Biochemist: The target is the flagellar basal body P-ring formation protein FlgA from Henriciella.

Target sequence: MSIVATLASGFMLALTASGSIVAEDVIRSGEVITPGMLVTEDGTPVFDSPLIGREVRRTVYAGREVSMENTQSPRLVTRNQIVTVKYIRGGLEISTTARAMEEGGLHDTVSLLNTNSRKMVSGVVQSGGWVLAQ

Starting minibinder: SDEEFEREEDERRRKIRKKIKKILKDFAEKNGISGRSLSKIIRMIIRFLYIFQAPDESDLDNVEVRLVPR

Here is the predicted structure of the unmutated complex.
């Protein structure tokens, strides 16, 4: 089983984390952690961790540690996604679409491409997956 | 040529004005708004075009304007 081959490397990592929470099975880069993905080192399921709802930065193989350091807030905008861009002033909202040139989570600033002018505009990612024009 | 460029720019500005008028008409009909409120919306659309670096009327094709609750 791939866990056996990985455990030699996993032992080196497990020695760095007391009370470790590990992946039950591989969690791929960008996946959002759900209940049932996390176990203790002895295989006991973990359902109420602050890690649930975060996504992993890089693939975490079965038996390897999952922590705040190797996770991040979920990406709300992915690279090349067509997103809603909003300009809001004085009780009025203007919205349109643009292409995101980088990924971002809540409150991240991302570059947007105006596909007609081919010029870059920046904006701040919002909880609904739209971008507030700066 | 310079004359061709200026003619193209005049046509571009004319198309933008036409699209803005349509957006305003649709917004005013939808919300029962007139007069001074429409002038505010015009200024916002022009500012939006500047910030979004949108020199073309097609940048207004997918534009939607609405009131945001206070």

Structural biologist: All structures and outcomes here come from comparing computed models, not from measurement.

Biochemist: What does F48->E/D59->H do to the binder?

Structural biologist: F48 rests against target Y87, I94 and T96, and D59 hydrogen-bonds to target N116. The mutant is predicted to be harmful. It has no reliable pose, but burying a charge among those largely nonpolar side chains is probably costly.

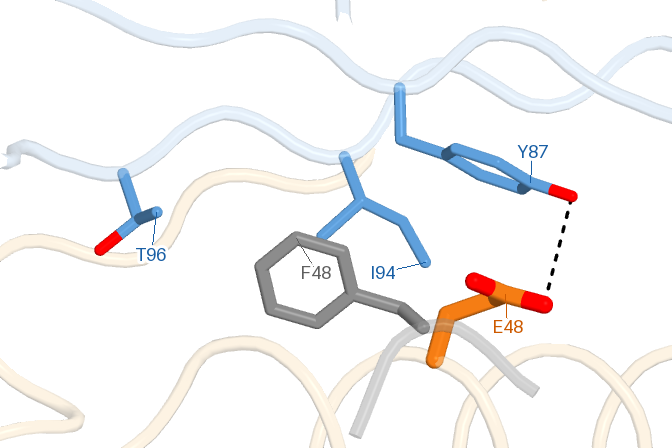
F48->E beside target Y87, I94 and T96, with the old side chain gray, the new one orange and target residues blue. Only one of the repeated predictions is pictured each time, with dashes for its possible hydrogen bonds; only those that persist from model to model count as bonds in the text.

Biochemist: And R47->W/F48->W/L67->F?

Structural biologist: R47 shares target Y87 with F48, while L67 touches target L92. This is also predicted to be harmful. Its placement is uncertain, so I can only suggest that the bulky rings crowd the interface.

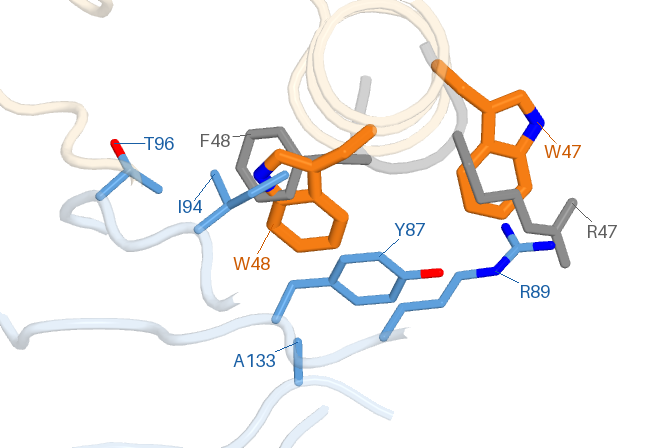
F48->W and R47->W with target Y87, R89, I94, T96 and A133.

Biochemist: What about P55->L/V63->Y?

Structural biologist: Both sit in loops, P55 against target S117 and V63 grazing target I94, S95 and T96. The pair comes out as harmful, with a model too uncertain to show why.

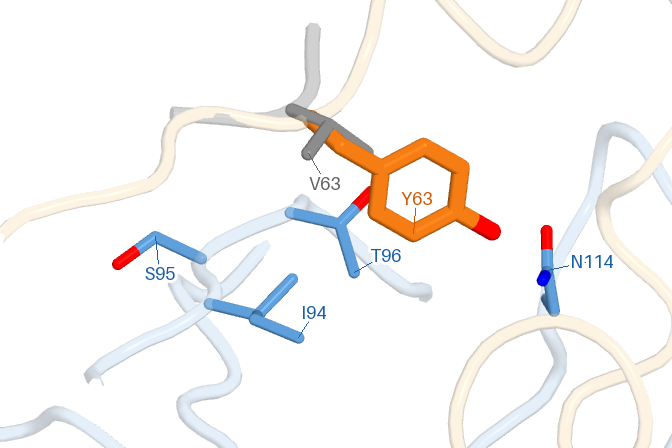
V63->Y near target I94, S95, T96 and N114.

Biochemist: How does F52->M/A54->V fare?

Structural biologist: F52, ending the second helix, contacts target T96, A98, N114 and V121, while A54 brushes N114. These replacements are predicted to be harmful. M52 keeps a backbone hydrogen bond to N114 but packs only against target V85 and V121, and V54 adds nothing. The reduced coverage may go uncompensated.

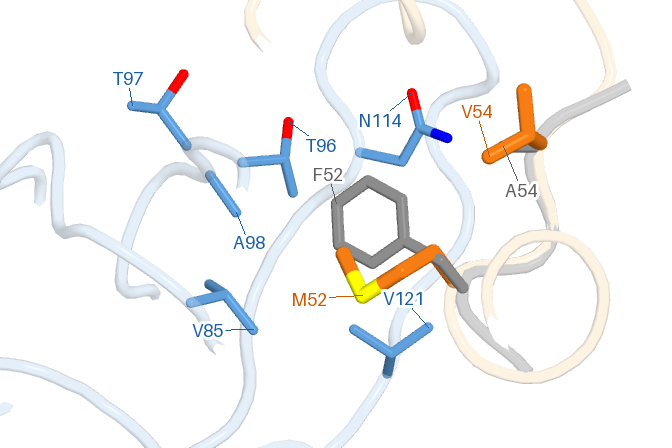
F52->M and A54->V with target V85, T96, A98, N114 and V121.

Biochemist: What happens with R47->Q/I51->S/Q53->D?

Structural biologist: R47 and I51 lean on target Y87. Q53 lies against target K119 and hydrogen-bonds with target N114, S117 and M120. The predicted effect is harmful. D53 makes a backbone hydrogen bond to K119, but Q47 hardly reaches Y87, S51 loses contact, and binder F52 leaves target T96 and A98. Uncovering Y87 probably contributes.

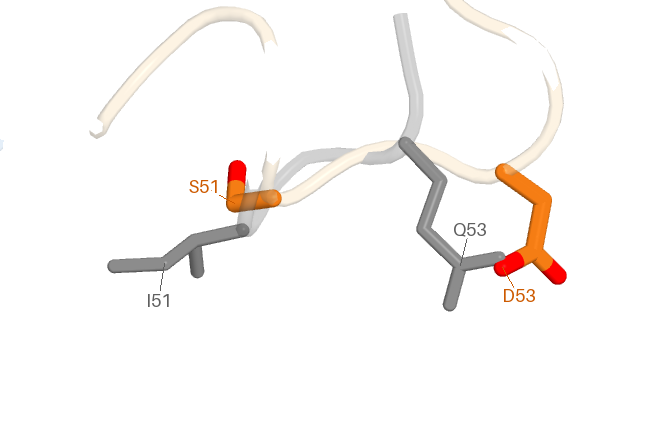
Q53->D and I51->S, with the old binder laid onto the new pose and no target residue near enough to draw.

Biochemist: And A54->H/V63->F/V68->F?

Structural biologist: A54 and V63 only skim the target, whereas V68 pairs its backbone with target G91 and also contacts target L92 and E93. The mutant is predicted to be very harmful. No dependable pose emerges, though the added bulk might obstruct that pairing.

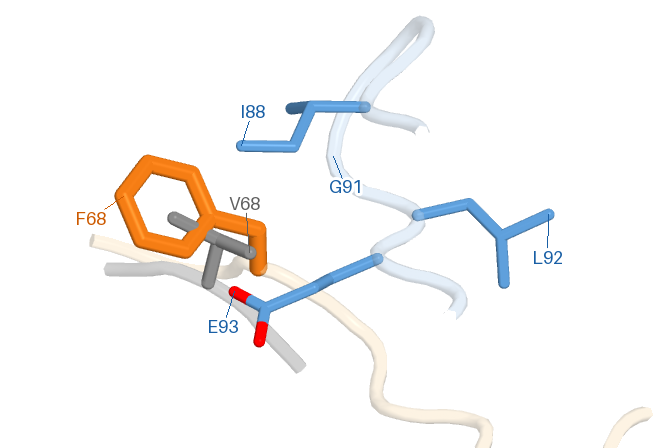
V68->F beside target I88, G91, L92 and E93.

Biochemist: What about S58->L/V63->F/R66->K?

Structural biologist: S58 hydrogen-bonds to target N116, and V63 makes only glancing contact. R66 has a backbone hydrogen bond and a salt bridge with target E93, close to the positive target K86. This set is predicted to be harmful, so the starting design remains the current lead. F63 gains packing against target I94 and T96, and K66 keeps the E93 bonds, but L58 loses N116, which may outweigh the gain.

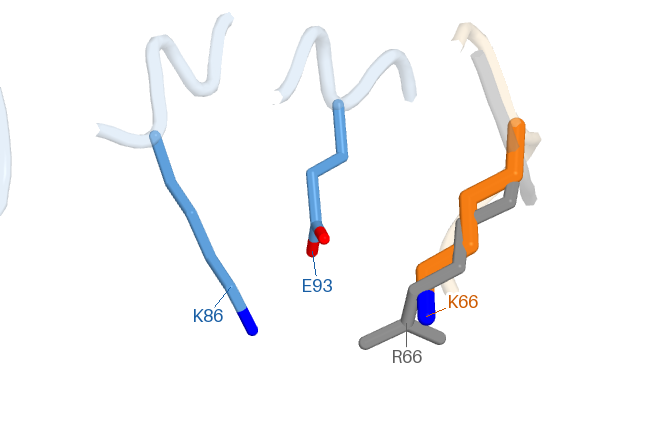
R66->K with target K86 and E93.

Biochemist: How does M44->I/R66->K/R70->Q compare?

Structural biologist: M44, on the second helix, lies across target Y87, R89, L92 and I94. R66 engages target E93, and R70 has no stable partner. The mutant is predicted to be helpful and becomes the current lead. I44 keeps its neighbours except I94, Q70 stays free, and K66 holds E93 without the close approach to target K86. Less repulsion could help, but R66->K was also in the previous, harmful mutant, so the credit is unclear.

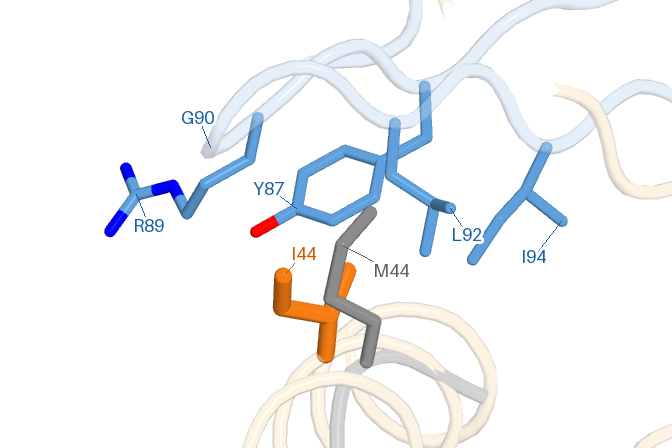
M44->I among target Y87, R89, L92 and I94.

Biochemist: From that lead, what does F52->H/Q70->P do?

Structural biologist: F52 still covers target T96, A98, N114 and V121, and Q70 is unengaged. The prediction is very harmful. H52 scarcely meets that patch, P70 makes no steady contact, and binder I44 and Q53 lose their links to target Y87 and M120, respectively. Histidine is probably too polar for this site.

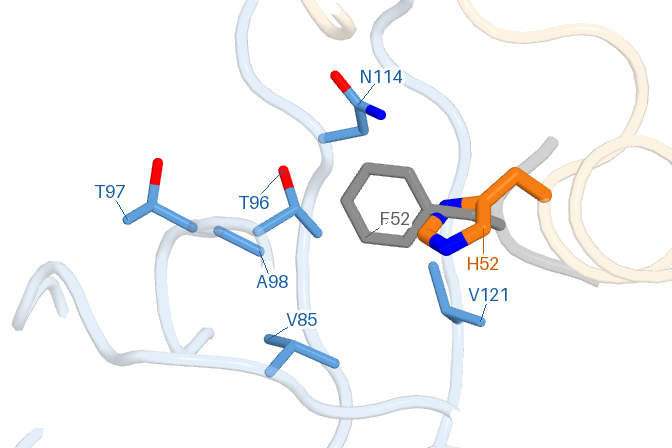
F52->H with target V85, T96, A98, N114 and V121.

Biochemist: And F48->N/I51->T/V65->P?

Structural biologist: F48 covers target Y87, I94 and T96, I51 touches Y87, and V65 meets target L92 and I94. Together the replacements are predicted to be very harmful. The pose is unreliable, but they plausibly strip away hydrophobic surface, while proline may distort the segment running alongside the target strand.

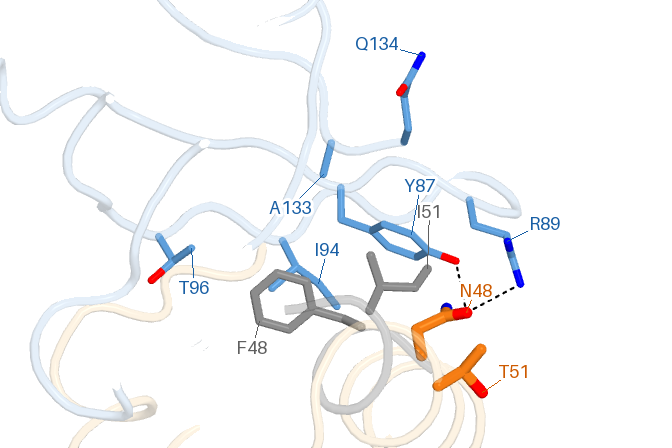
F48->N and I51->T with target Y87, I94, T96 and Q134.

Biochemist: What about I44->F/D59->E?

Structural biologist: I44 touches target Y87, R89 and L92, and D59 hydrogen-bonds to target N114 and N116. This pair is predicted to be helpful, and both replacements enter the current lead. F44 additionally reaches target E93 and I94, E59 keeps its hydrogen bonds, and binder K40 gains a hold on target G90 and L92. Some contacts disappear, including binder E64's backbone bond to target S95. The ring likely fills the hydrophobic patch better, although its effect is not isolated.

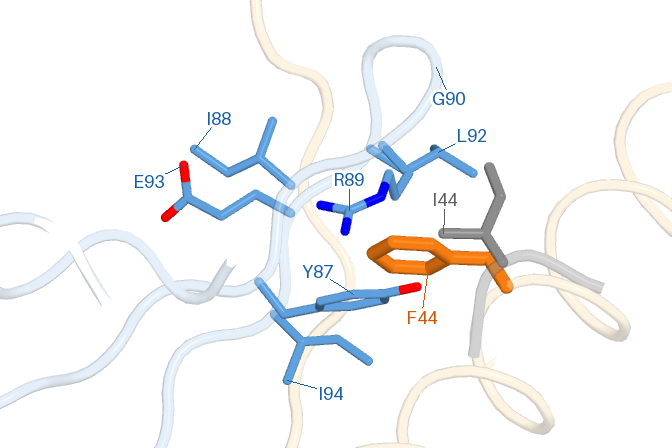
I44->F among target Y87, R89, L92, E93 and I94.

Biochemist: How does E64->Y/L67->I fare?

Structural biologist: E64 lightly brushes target E93 through S95, and L67 does the same at target G91 and L92. The mutant is predicted to be harmful. I67 remains peripheral, Y64 pairs its backbone with S95, and binder K66 regains its salt bridge to E93. However, binder F27 and V65 come off L92, and that packing may matter more.

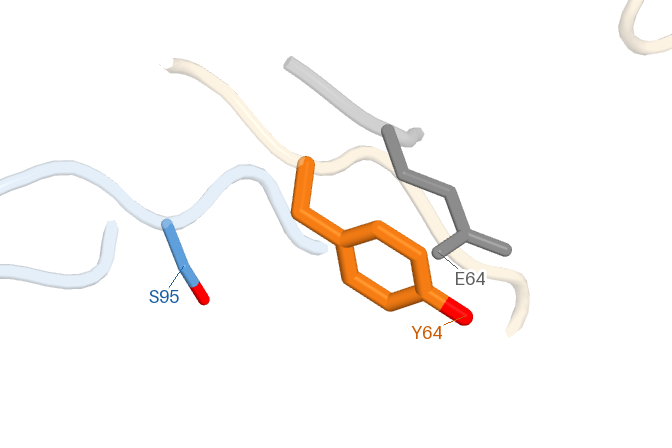
E64->Y beside target S95.

Biochemist: What happens with F44->L/E59->G/K66->R?

Structural biologist: F44 spans the patch from target Y87 to I94, E59 bonds to target N114 and N116, and K66 pairs with the backbone of target E93. A very harmful effect is predicted. L44 retains only target R89 and L92, G59 loses the hydrogen bonds, and R66 forms a salt bridge with E93 but sits near target K86. Lost packing, lost polar bonds and repulsion could all contribute.

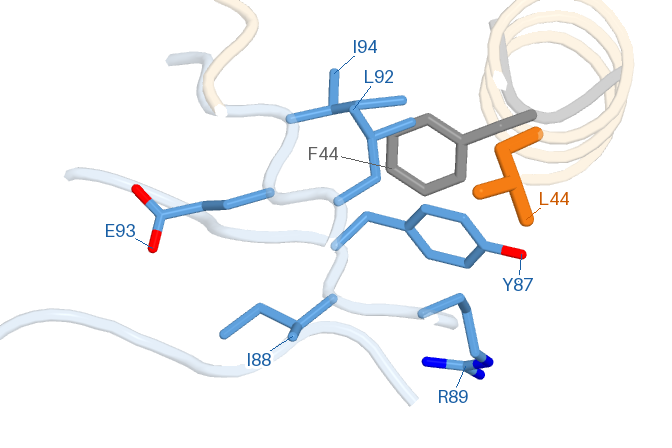
F44->L among target Y87, R89, L92, E93 and I94.

Biochemist: And I16->M/F52->M/P55->E?

Structural biologist: I16 has no lasting target contact. F52 now packs against target V85, T96, V121 and A133, and P55 against target N116 and S117. The set is predicted to be helpful and becomes the current lead. M16 stays unengaged, M52 contacts target T96, N114 and V121, and E55 keeps S117 while forming a salt bridge with target K119. Since F52->M appeared earlier in a harmful mutant, the new charge pair is the likelier explanation.

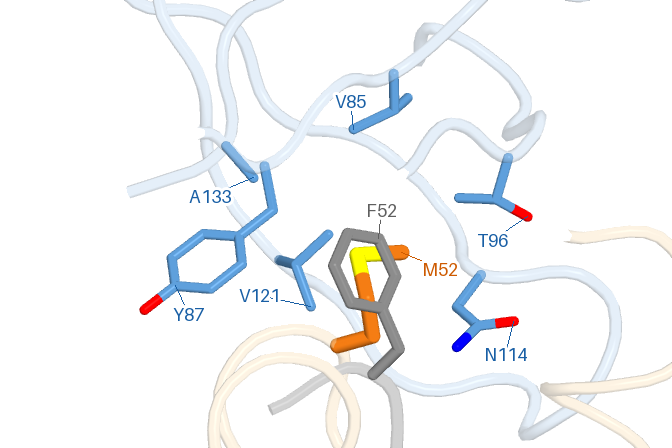
F52->M with target V85, T96, N114, V121 and A133.

Biochemist: What does Q53->R/A54->Y/E55->T do?

Structural biologist: Q53 contacts target S117, K119 and M120, A54 grazes S117, and E55 supplies the salt bridge. The mutant is predicted to be harmless, with no real gain, so the current lead stays. T55 gives up the bridge and R53 puts positive charge near K119, but Y54 packs against target T96 and N114 and hydrogen-bonds to T96. These effects may cancel.

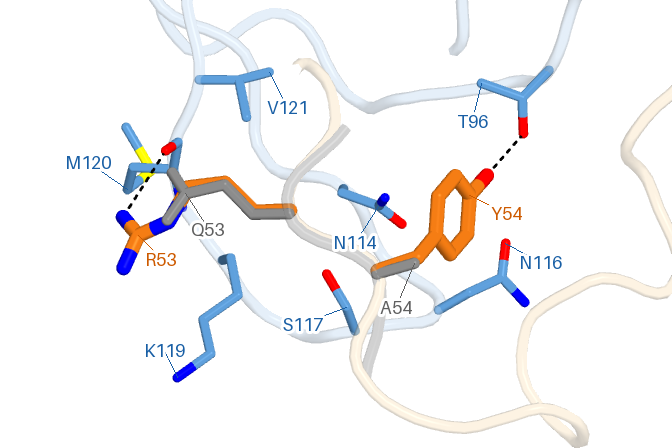
Q53->R and A54->Y with target T96, N114, S117, K119 and V121.

Biochemist: What about I45->V/N62->Q/E64->T?

Structural biologist: I45 and N62 lack steady partners, and E64 just skims the target strand. The predicted effect is neutral, and nothing carries forward. V45 meets target I94, while Q62 and T64 form backbone hydrogen bonds to target T96 and S95, respectively. Packing lost by binder F27 and M52 perhaps offsets this.

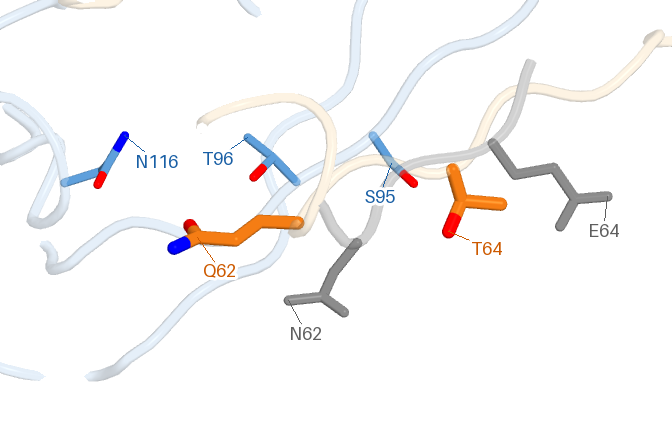
E64->T and N62->Q with target S95, T96 and N116.

Biochemist: How does I41->F/V63->L compare?

Structural biologist: I41 only just reaches target L92, and V63 rests on target I94. This pair is predicted to be harmful. L63 keeps I94 and F41 packs against L92, but binder V65 and V68 lose L92, suggesting that the ring displaces useful neighbours.

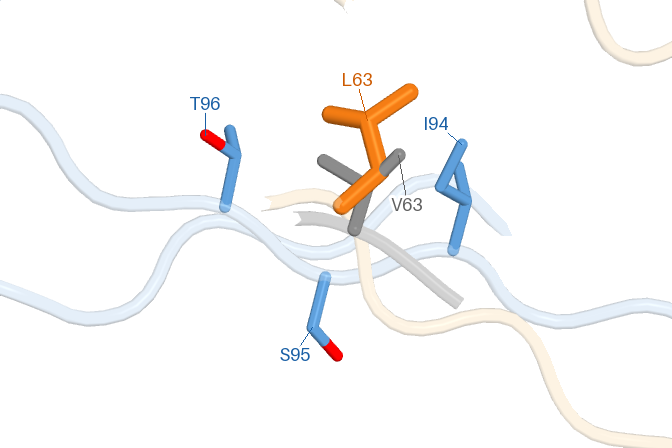
V63->L beside target I94, S95 and T96.

Biochemist: And Y50->D/E59->D/E64->T?

Structural biologist: Y50 has no stable target contact, E59 engages target N114 and N116, and E64 grazes the strand around target S95. These replacements are predicted to be harmless but are not kept. D50 stays free, D59 preserves the same contacts, and T64 pairs with the S95 backbone, while packing elsewhere shifts both ways. Either acidic side chain seems workable at 59.

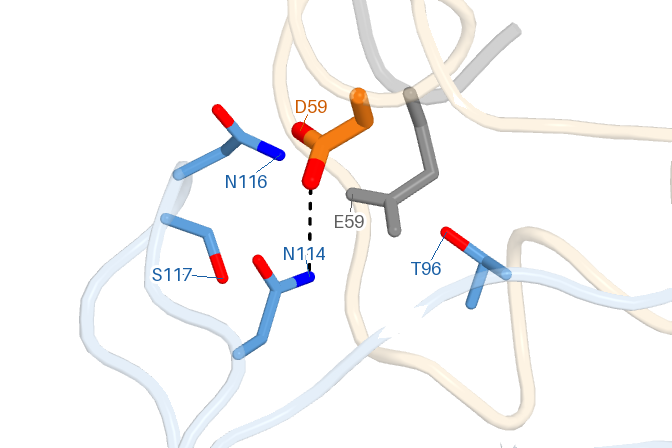
E59->D with target T96, N114, N116 and S117.

Biochemist: Which design is best overall?

Structural biologist: It carries I16->M/M44->F/F52->M/P55->E/D59->E/R66->K/R70->Q and is predicted to be far better than the start, with a confidently modelled interface.

Final sequence: SDEEFEREEDERRRKMRKKIKKILKDFAEKNGISGRSLSKIIRFIIRFLYIMQAEDESELDNVEVKLVPQ

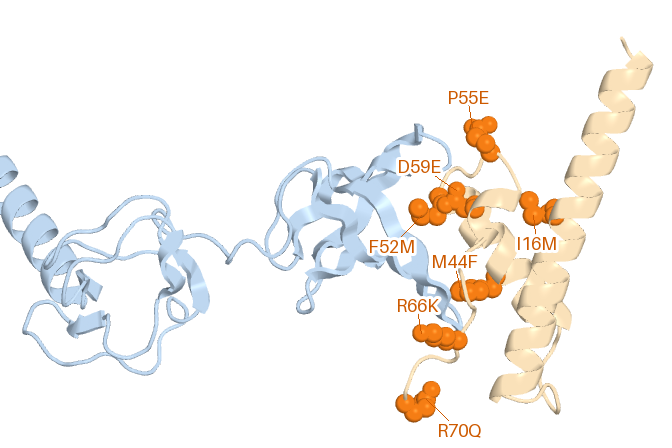
The final complex, with the target pale blue, the binder pale orange and side chains that differ from the start as orange spheres.

Biochemist: So what does this target want from a binder?

Structural biologist: The predictions favor hydrophobic coverage of the target's strand residues Y87, L92, I94 and T96. The binder's second helix provides it through phenylalanines at 44 and 48, supported by R47 and I51, while F27 and the compact valines at 63, 65 and 68 cover L92 and I94. Binder position 52 suits a sizeable nonpolar side chain facing target V121, either phenylalanine or, in some settings, methionine.

Around that core, the models favor backbone pairing of binder 66 and 68 with target E93 and G91, and hydrogen bonds from binder K40 and Q53 to target G90 and M120. They also favor glutamate at 55 facing target K119, an acidic residue at 59 for target N114 and N116, and perhaps lysine over arginine at 66, near target K86.

They argue against polar replacements at binder 48, 51 and 52, shrinking F44, and adding bulk that disturbs the packing around target L92. Extra hydrogen bonds bring no predicted gain in several mutants that give up that packing. Because every mutant combines replacements, each preference for a single position remains an inference.